Student: How does a small helical protein hold a surface where greasy leucines and phenylalanines lie among charged lysines, arginines and carboxylates? The target is a winged helix DNA-binding protein from Candidatus Nanohaloarchaeota archaeon SVXNc, and the binder has 92 residues.

Target: MKSKTQSKARELFLKDKPTEIAIAVKRKPSLNARKISETTDTTYSHAVRVLNKMEKLDLLNSKRKGRSKKYSLTEKGDKLSEGLIETFGISPKESELERNLE

Starting binder: MSLDEILDEYKRFLEKVGKRFSRRIRRALHIFYLMAEFKKDWVDIDDLEELVDEEIEVLKKENGKATKPDAKKLIKLIKEIVKEIKKEKEEE

This is the structural model for those sequences.
């Protein structure tokens, strides 16, 4: 089943939230979708949608640990996220992440 | 000029003039670079062609503070990158 044209990286990463999700996974691998959505201040359903698109693009892996999927970047996803950080200077949620950890 | 050399020139030029473009255009131009760099592993040629058409249309309409020669050079490099990727895929 092919969905590459539906999940084109341009469409996905022209938006800030998908970029923030990729960076969140890079900073803290093995988060589930709930935690990722909280870290990036987006809805659970939107975060799941983005994570699924990234997985289809081979940008992240998911592994089921217990009752939930945990996410980590592939080599491609890590390079892409590194490029996104370098290009856009994004650590936009670091202060919000620190607040969530309090 | 090899694909790697053209990609290097595109990246260097984009780093030189990228901040002259709007944030949306600059983001799209860098996403194109990242996709083209991974041509072997995950880029579908059909997706890349659609991306090129969209980038060219945007560059013709929204230059921001960039000059017309800046936009024209990026369009030329984008077309050269796609041409070389197509050649490599046809040889496979």

Tutor: It has to cover nonpolar atoms while leaving charged groups a partner or access to water. Every verdict on binding here comes from a prediction, and the structures are computed too. Each mutant is compared with the parent sequence, the best design up to that point.

Student: What happens with Phe38→Tyr and Asp41→Ala in the binder's second helix?

Tutor: Phe38 rests against target Lys79, while Asp41 has no steady partner. The pair is predicted to be deleterious, and no reliable pose emerges. Either the added hydroxyl or the lost carboxylate could be responsible.

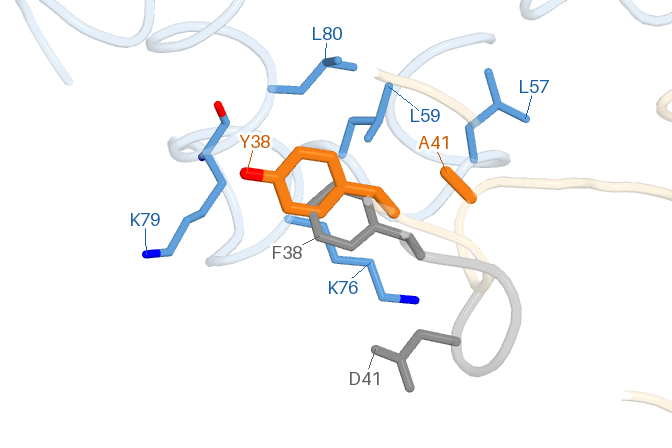
Phe38→Tyr and Asp41→Ala near target Lys76, Lys79 and Leu80, with old side chains gray, new ones orange and target residues blue. The close-ups each come from a single predicted structure, whose polar contacts are dashed; the text goes by what most predictions agree on, which may be fewer bonds.

Student: And Leu34→Ala, on the same helix?

Tutor: Leu34 lies on target Leu80 and Gly83. Predicted affinity is lower, and the placement becomes uncertain. Glycine has no side chain, so it probably leaves a hollow that leucine can fill and alanine cannot.

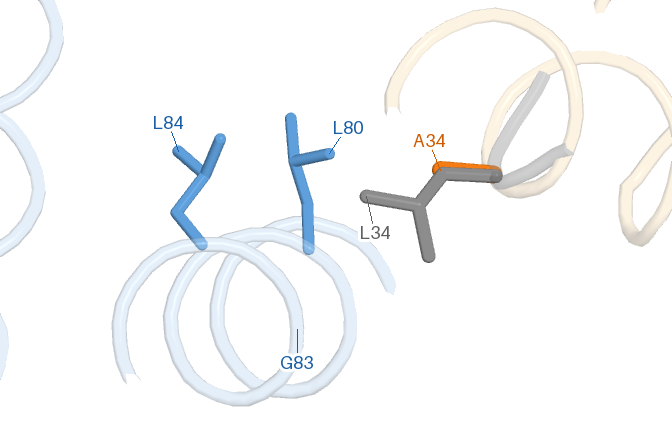
Leu34→Ala overlaid on the parent's pose, with target Leu80, Gly83 and Leu84.

Student: What about Lys11→Arg with Glu15→Pro in the first helix?

Tutor: Neither original residue touches the target steadily. Computed binding goes down, with no dependable pose. Proline lacks the amide hydrogen that a helix needs and may disturb the fold, though its effect is not separated from the arginine's.

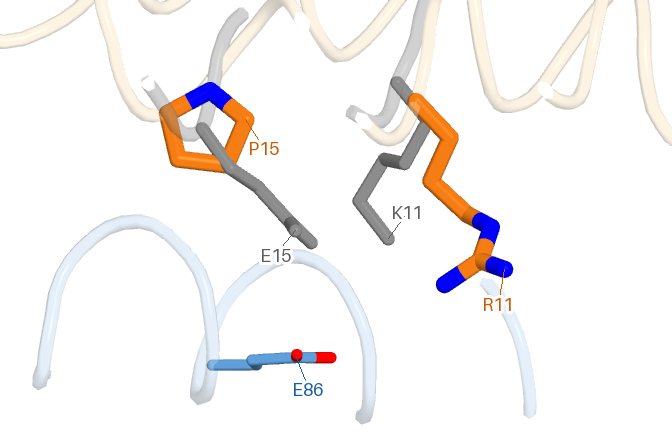
Lys11→Arg and Glu15→Pro overlaid on the parent's pose, with target Glu86.

Student: How does Ile31→Asn fare?

Tutor: Ile31, in the second helix, sits against target Phe13 and Leu14. The replacement is predicted to diminish binding, and the complex is left poorly defined. An amide probably gives up its water there without finding hydrogen bonds in return.

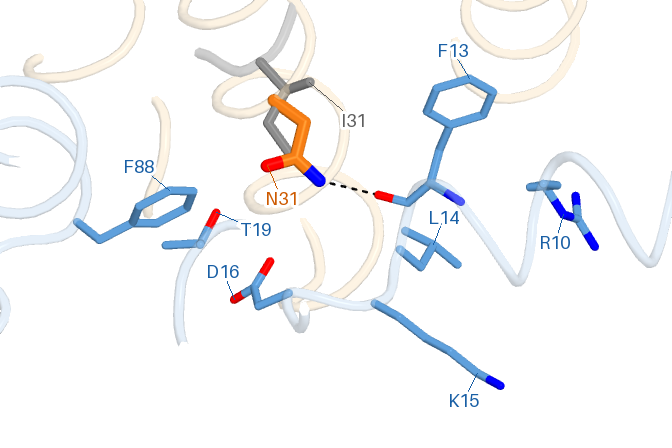
Ile31→Asn with target Arg10, Phe13, Leu14 and Phe88.

Student: Suppose we combine Met35→Leu and Val43→Ala.

Tutor: Met35, in the second helix, only grazes target Ala9 and Arg10, and Val43, in the following loop, has no lasting contact. Predicted affinity is higher, so this becomes the parent sequence. Leu35 settles against target Arg10, and Ala43 brushes target Gln6. Leucine may suit the hydrocarbon stem of that arginine, but either replacement could account for the gain.

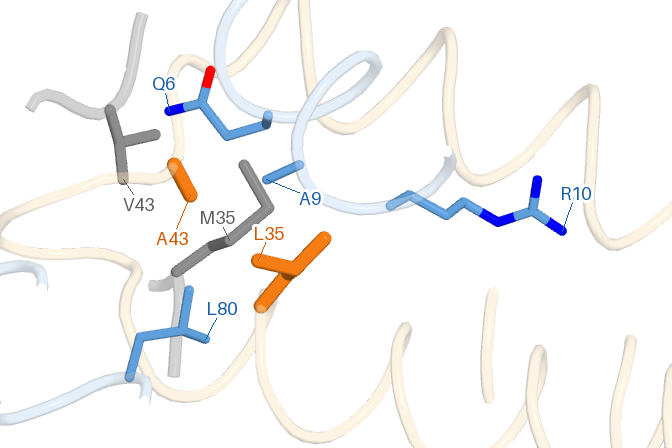
Met35→Leu and Val43→Ala with target Gln6, Ala9, Arg10 and Leu80.

Student: What does Glu55→Arg do in the third helix?

Tutor: Glu55 forms a salt bridge with target Arg10. Computed binding goes down, and the binder has no convincing placement. The likely cause is that an attraction becomes a repulsion between two positive charges.

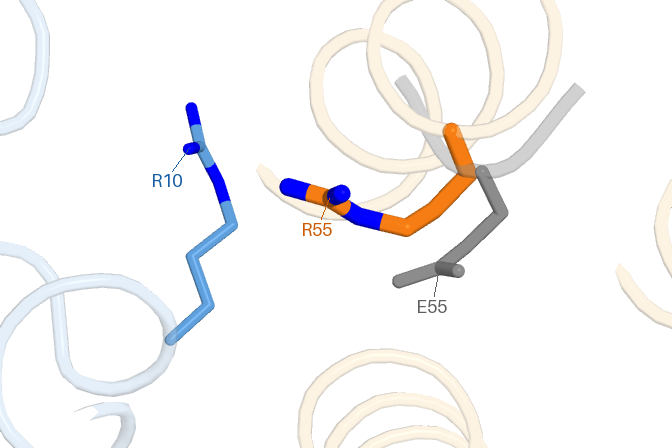
Glu55→Arg with target Arg10.

Student: And Glu50→Leu, also in that helix?

Tutor: Glu50 makes a salt bridge with target Lys4. This replacement is predicted to be beneficial and is carried forward. Leu50 only skims target Lys4 and Ser7, so the contacts do not really explain the gain. An exposed salt bridge to a loop may be worth little, and leucine generally favors a helix.

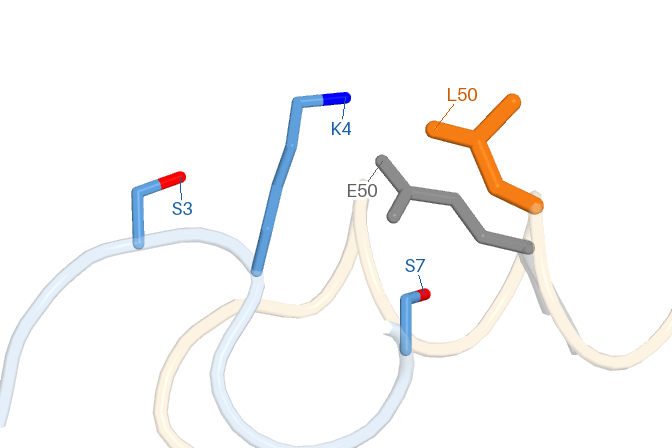
Glu50→Leu with target Ser3, Lys4 and Ser7.

Student: What comes of Phe38→Met together with Trp42→Gly?

Tutor: In the current parent sequence, Phe38 contacts target Lys76, Lys79 and Leu80, and Trp42 in the loop leans on target Gln6. The pair is predicted to boost binding greatly, and both replacements are kept.

The pose shifts. Met38 lies on target Leu80, while Gly42 has no steady contact. In the binder's loop, the Asp44 backbone hydrogen-bonds to target Lys76, Ile45 meets target Ala9, and Asp46 hydrogen-bonds to the backbone of that alanine. Binder Leu35 loses target Gln6, and binder Asp47 loses target Lys4 and Thr5. Removing two bulky rings and adding a flexible glycine may let the loop settle differently, although the credit cannot be divided.

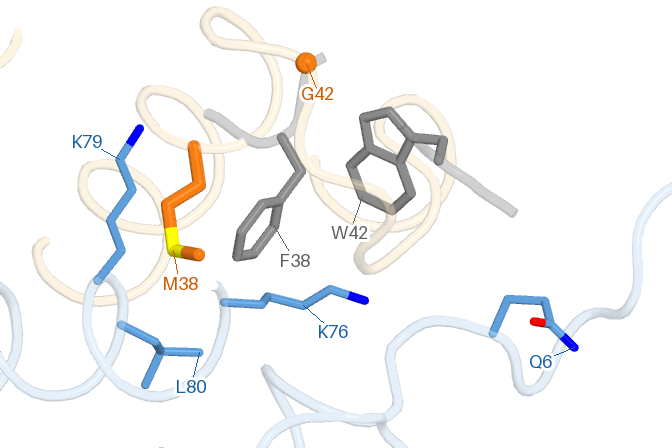
Phe38→Met and Trp42→Gly with target Gln6, Lys76, Lys79 and Leu80.

Student: How about Leu34→Ala with Glu37→Lys, a turn further along the helix?

Tutor: Leu34 now covers target Gly83 and Leu84, and Glu37 has no regular partner. Predicted affinity is much lower. Ala34 keeps only target Gly83, while Lys37 forms a salt bridge with target Glu86. Binder Lys11 also reaches that glutamate, but binder Ile31 loses target Leu14, and the loop's Ile45 and Asp46 let go of target Ala9. The new polar contacts apparently cannot make up for what is lost.

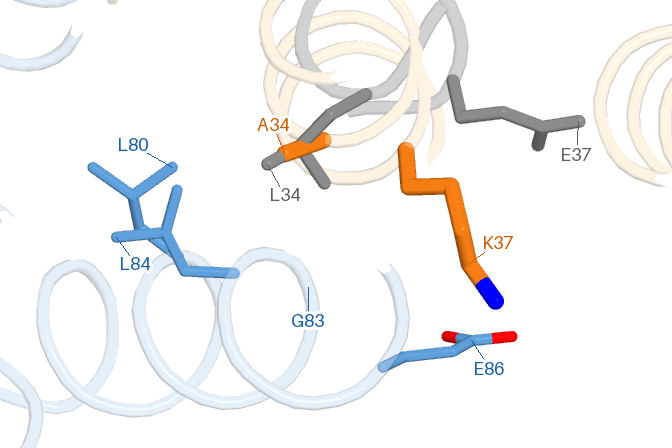
Leu34→Ala and Glu37→Lys with target Leu80, Gly83, Leu84 and Glu86.

Student: And Leu34→Ala alone in this parent sequence?

Tutor: It takes away the same leucine from target Gly83 and Leu84. Computed binding goes down sharply, leaving no trustworthy pose. The alanine is therefore enough to cause a large predicted loss without Lys37, presumably by opening a gap in the nonpolar packing.

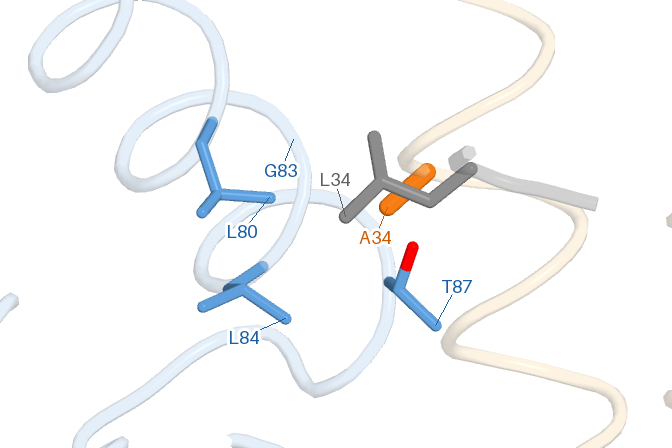
Leu34→Ala with target Leu80, Gly83, Leu84 and Thr87.

Student: What if Ala28→Tyr accompanies Glu37→Lys?

Tutor: Ala28, in the second helix, lightly touches target Arg10 and Leu14, and Glu37 again has no steady contact. The combination is predicted to be strongly deleterious. Tyr28 presses on both those target residues, Lys37 finds no partner, and binder Ile45 loses target Ala9. The ring may wedge the surfaces apart, but neither replacement appears alone, so the cause stays open.

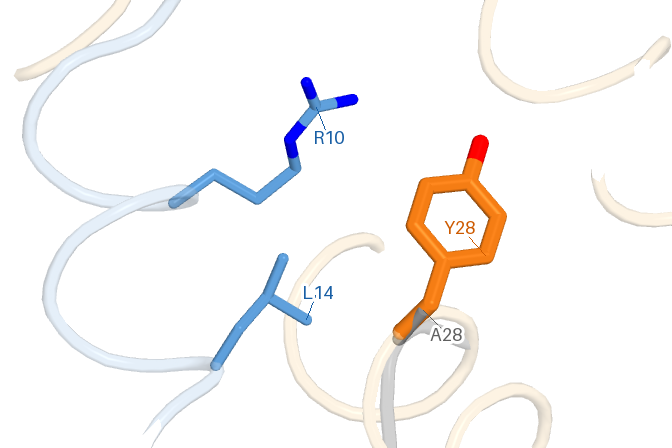
Ala28→Tyr with target Arg10 and Leu14.

Student: Where does Ile31→Ala leave things?

Tutor: Ile31 by now nestles among target Arg10, Phe13, Leu14 and Phe88. Predicted affinity is far lower, and no pose can be assigned with confidence. Alanine is nonpolar but short, and asparagine was larger but polar, so this position seems to need both bulk and hydrophobicity.

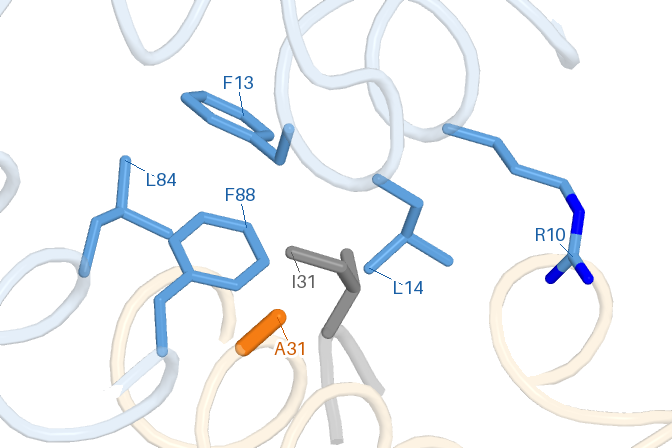
Ile31→Ala with target Arg10, Phe13, Leu14, Leu84 and Phe88.

Student: What is the effect of Leu35→Phe?

Tutor: Leu35 lies along target Arg10. The replacement is predicted to diminish binding. Phe35 reaches target Ala9 and Leu80 as well as Arg10, but binder Ile31 loses target Leu14. A larger side chain can touch more and still fit less well, perhaps by displacing its neighbor.

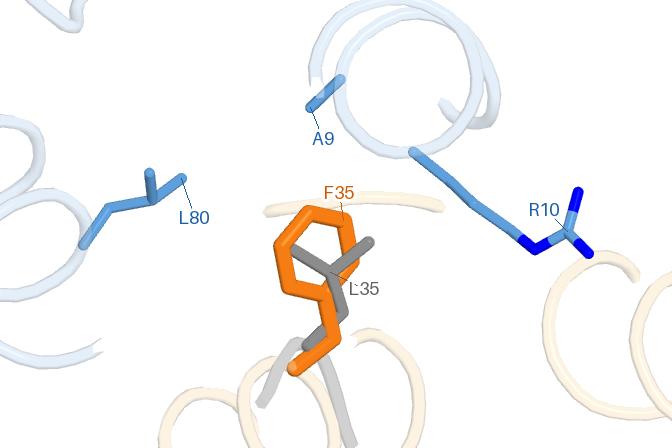
Leu35→Phe with target Ala9, Arg10 and Leu80.

Student: And His30→Met combined with Leu34→Ala?

Tutor: His30, in the second helix, contacts target Thr87 and Leu97, while Leu34 sits on target Gly83 and Leu84. Computed binding goes down steeply, and the arrangement becomes uncertain. Since Ala34 has a large effect by itself, we learn only that Met30 does not rescue it.

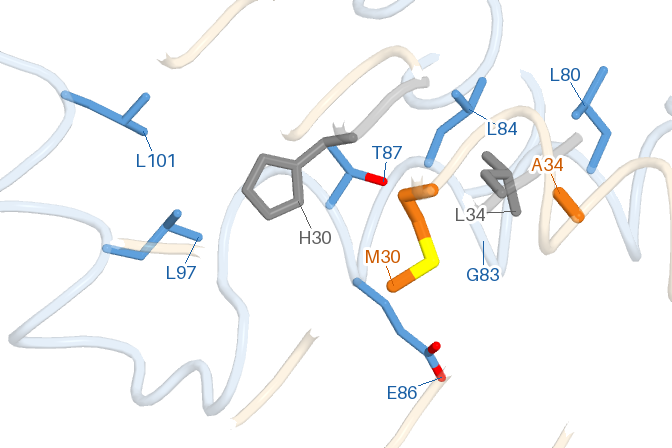
His30→Met and Leu34→Ala with target Gly83, Leu84, Thr87 and Leu97.

Student: How does Leu35→Pro compare with the parent sequence?

Tutor: The leucine's partner is again target Arg10. Proline is predicted to be highly deleterious, with no credible pose. Besides shortening the side chain, it probably bends the helix that presents binder Ile31, Leu34 and Met38.

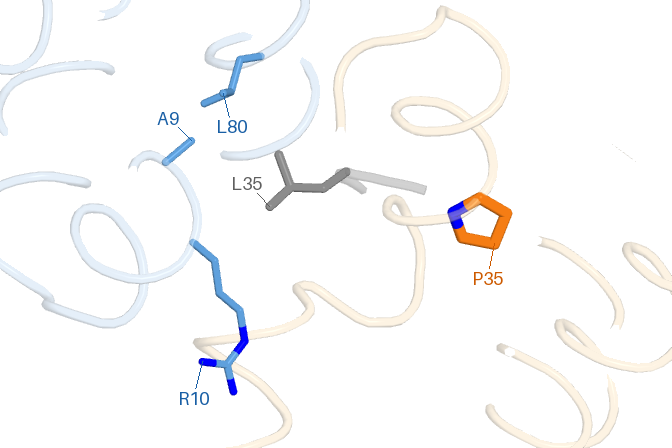
Leu35→Pro overlaid on the parent's pose, with target Ala9, Arg10 and Leu80.

Student: What about Arg27→Met, earlier in that helix?

Tutor: Arg27 hydrogen-bonds to the backbone of target Phe13, Leu14 and Lys15 and to target Thr19. It also forms a salt bridge with target Asp16 and lies against target Leu14 and Phe88. Predicted affinity is much lower, and the binder has no well-defined position. Methionine can imitate arginine's hydrocarbon stem, but the charged, hydrogen-donating tip is probably what this spot requires.

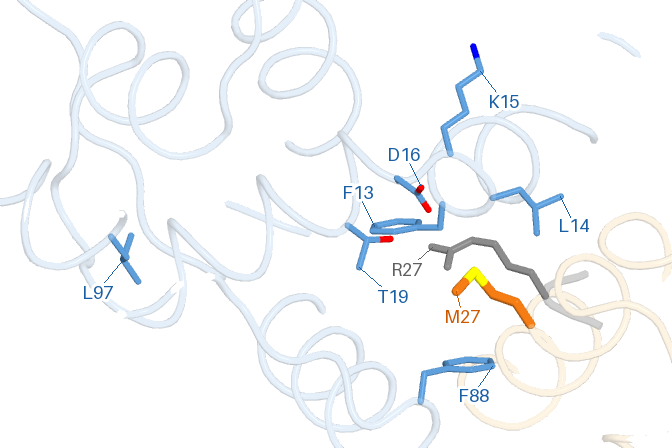
Arg27→Met with target Phe13, Leu14, Lys15, Asp16, Thr19 and Phe88.

Student: And Arg23→Ser with Asp46→Glu?

Tutor: Arg23, in the second helix, makes a salt bridge with target Asp16. Asp46, in the loop, rests on target Ser7 and Ala9 and hydrogen-bonds to the backbone of target Lys8, Ala9 and Arg10. Together the replacements are predicted to diminish binding.

Ser23 has no steady contact. Glu46 keeps most of the aspartate's partners and gains a hydrogen bond to target Ser7, but loses the one to target Lys8. Binder Ile31 also slips off target Leu14. The missing salt bridge, the longer carboxylate arm or both could be to blame.

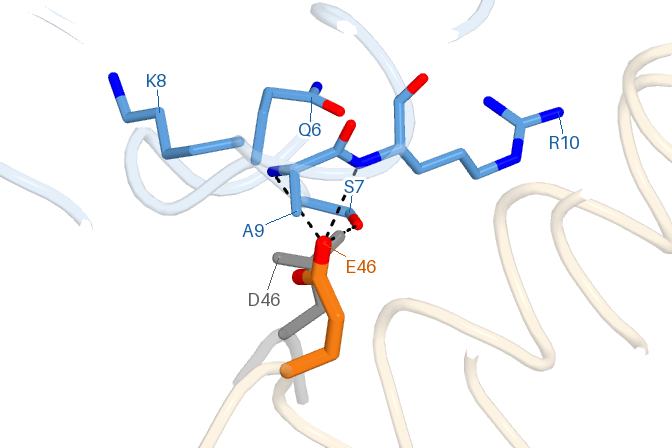
Asp46→Glu with target Ser7, Lys8, Ala9 and Arg10.

Student: Which design comes out best overall?

Tutor: The one carrying Met35→Leu, Phe38→Met, Trp42→Gly, Val43→Ala and Glu50→Leu. Its predicted affinity is far higher than that of the starting binder, and its interface is modelled with confidence.

Final binder: MSLDEILDEYKRFLEKVGKRFSRRIRRALHIFYLLAEMKKDGADIDDLELLVDEEIEVLKKENGKATKPDAKKLIKLIKEIVKEIKKEKEEE

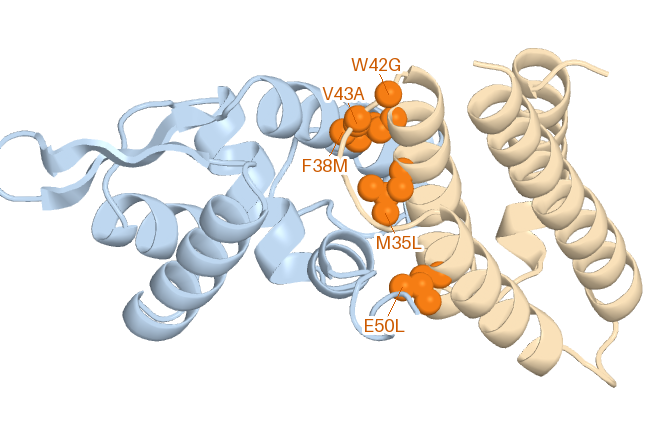
The whole final complex, with the target pale blue, the binder pale orange and side chains that differ from the start as orange spheres.

Student: So what does this target want from a binder?

Tutor: The predictions favor an unbroken second helix with a nonpolar stripe. That means isoleucine at binder position 31 against target Phe13, Leu14 and Phe88, leucine at 34 over target Gly83 and Leu84, and leucine at 35 along target Arg10. Met38 on target Leu80 is favored in company with Gly42.

Around the stripe, they favor well-placed charges. Binder Arg27 engages target Asp16 and the nearby backbone, and binder Glu55 does better than arginine near target Arg10. The final model also pairs binder Arg23 with target Asp16, binder Asp41 with target Lys79, binder Glu54 with target Arg10, and binder Asp46 with the backbone of target residues 8 to 10, though their individual worth is untested.

They disfavor shrinking binder positions 31 or 34, making 31 polar, putting phenylalanine or proline at 35, swapping Arg27 for methionine, and placing a positive charge at 55. An added contact is a poor trade when it loosens the fit around target Leu14 or Ala9.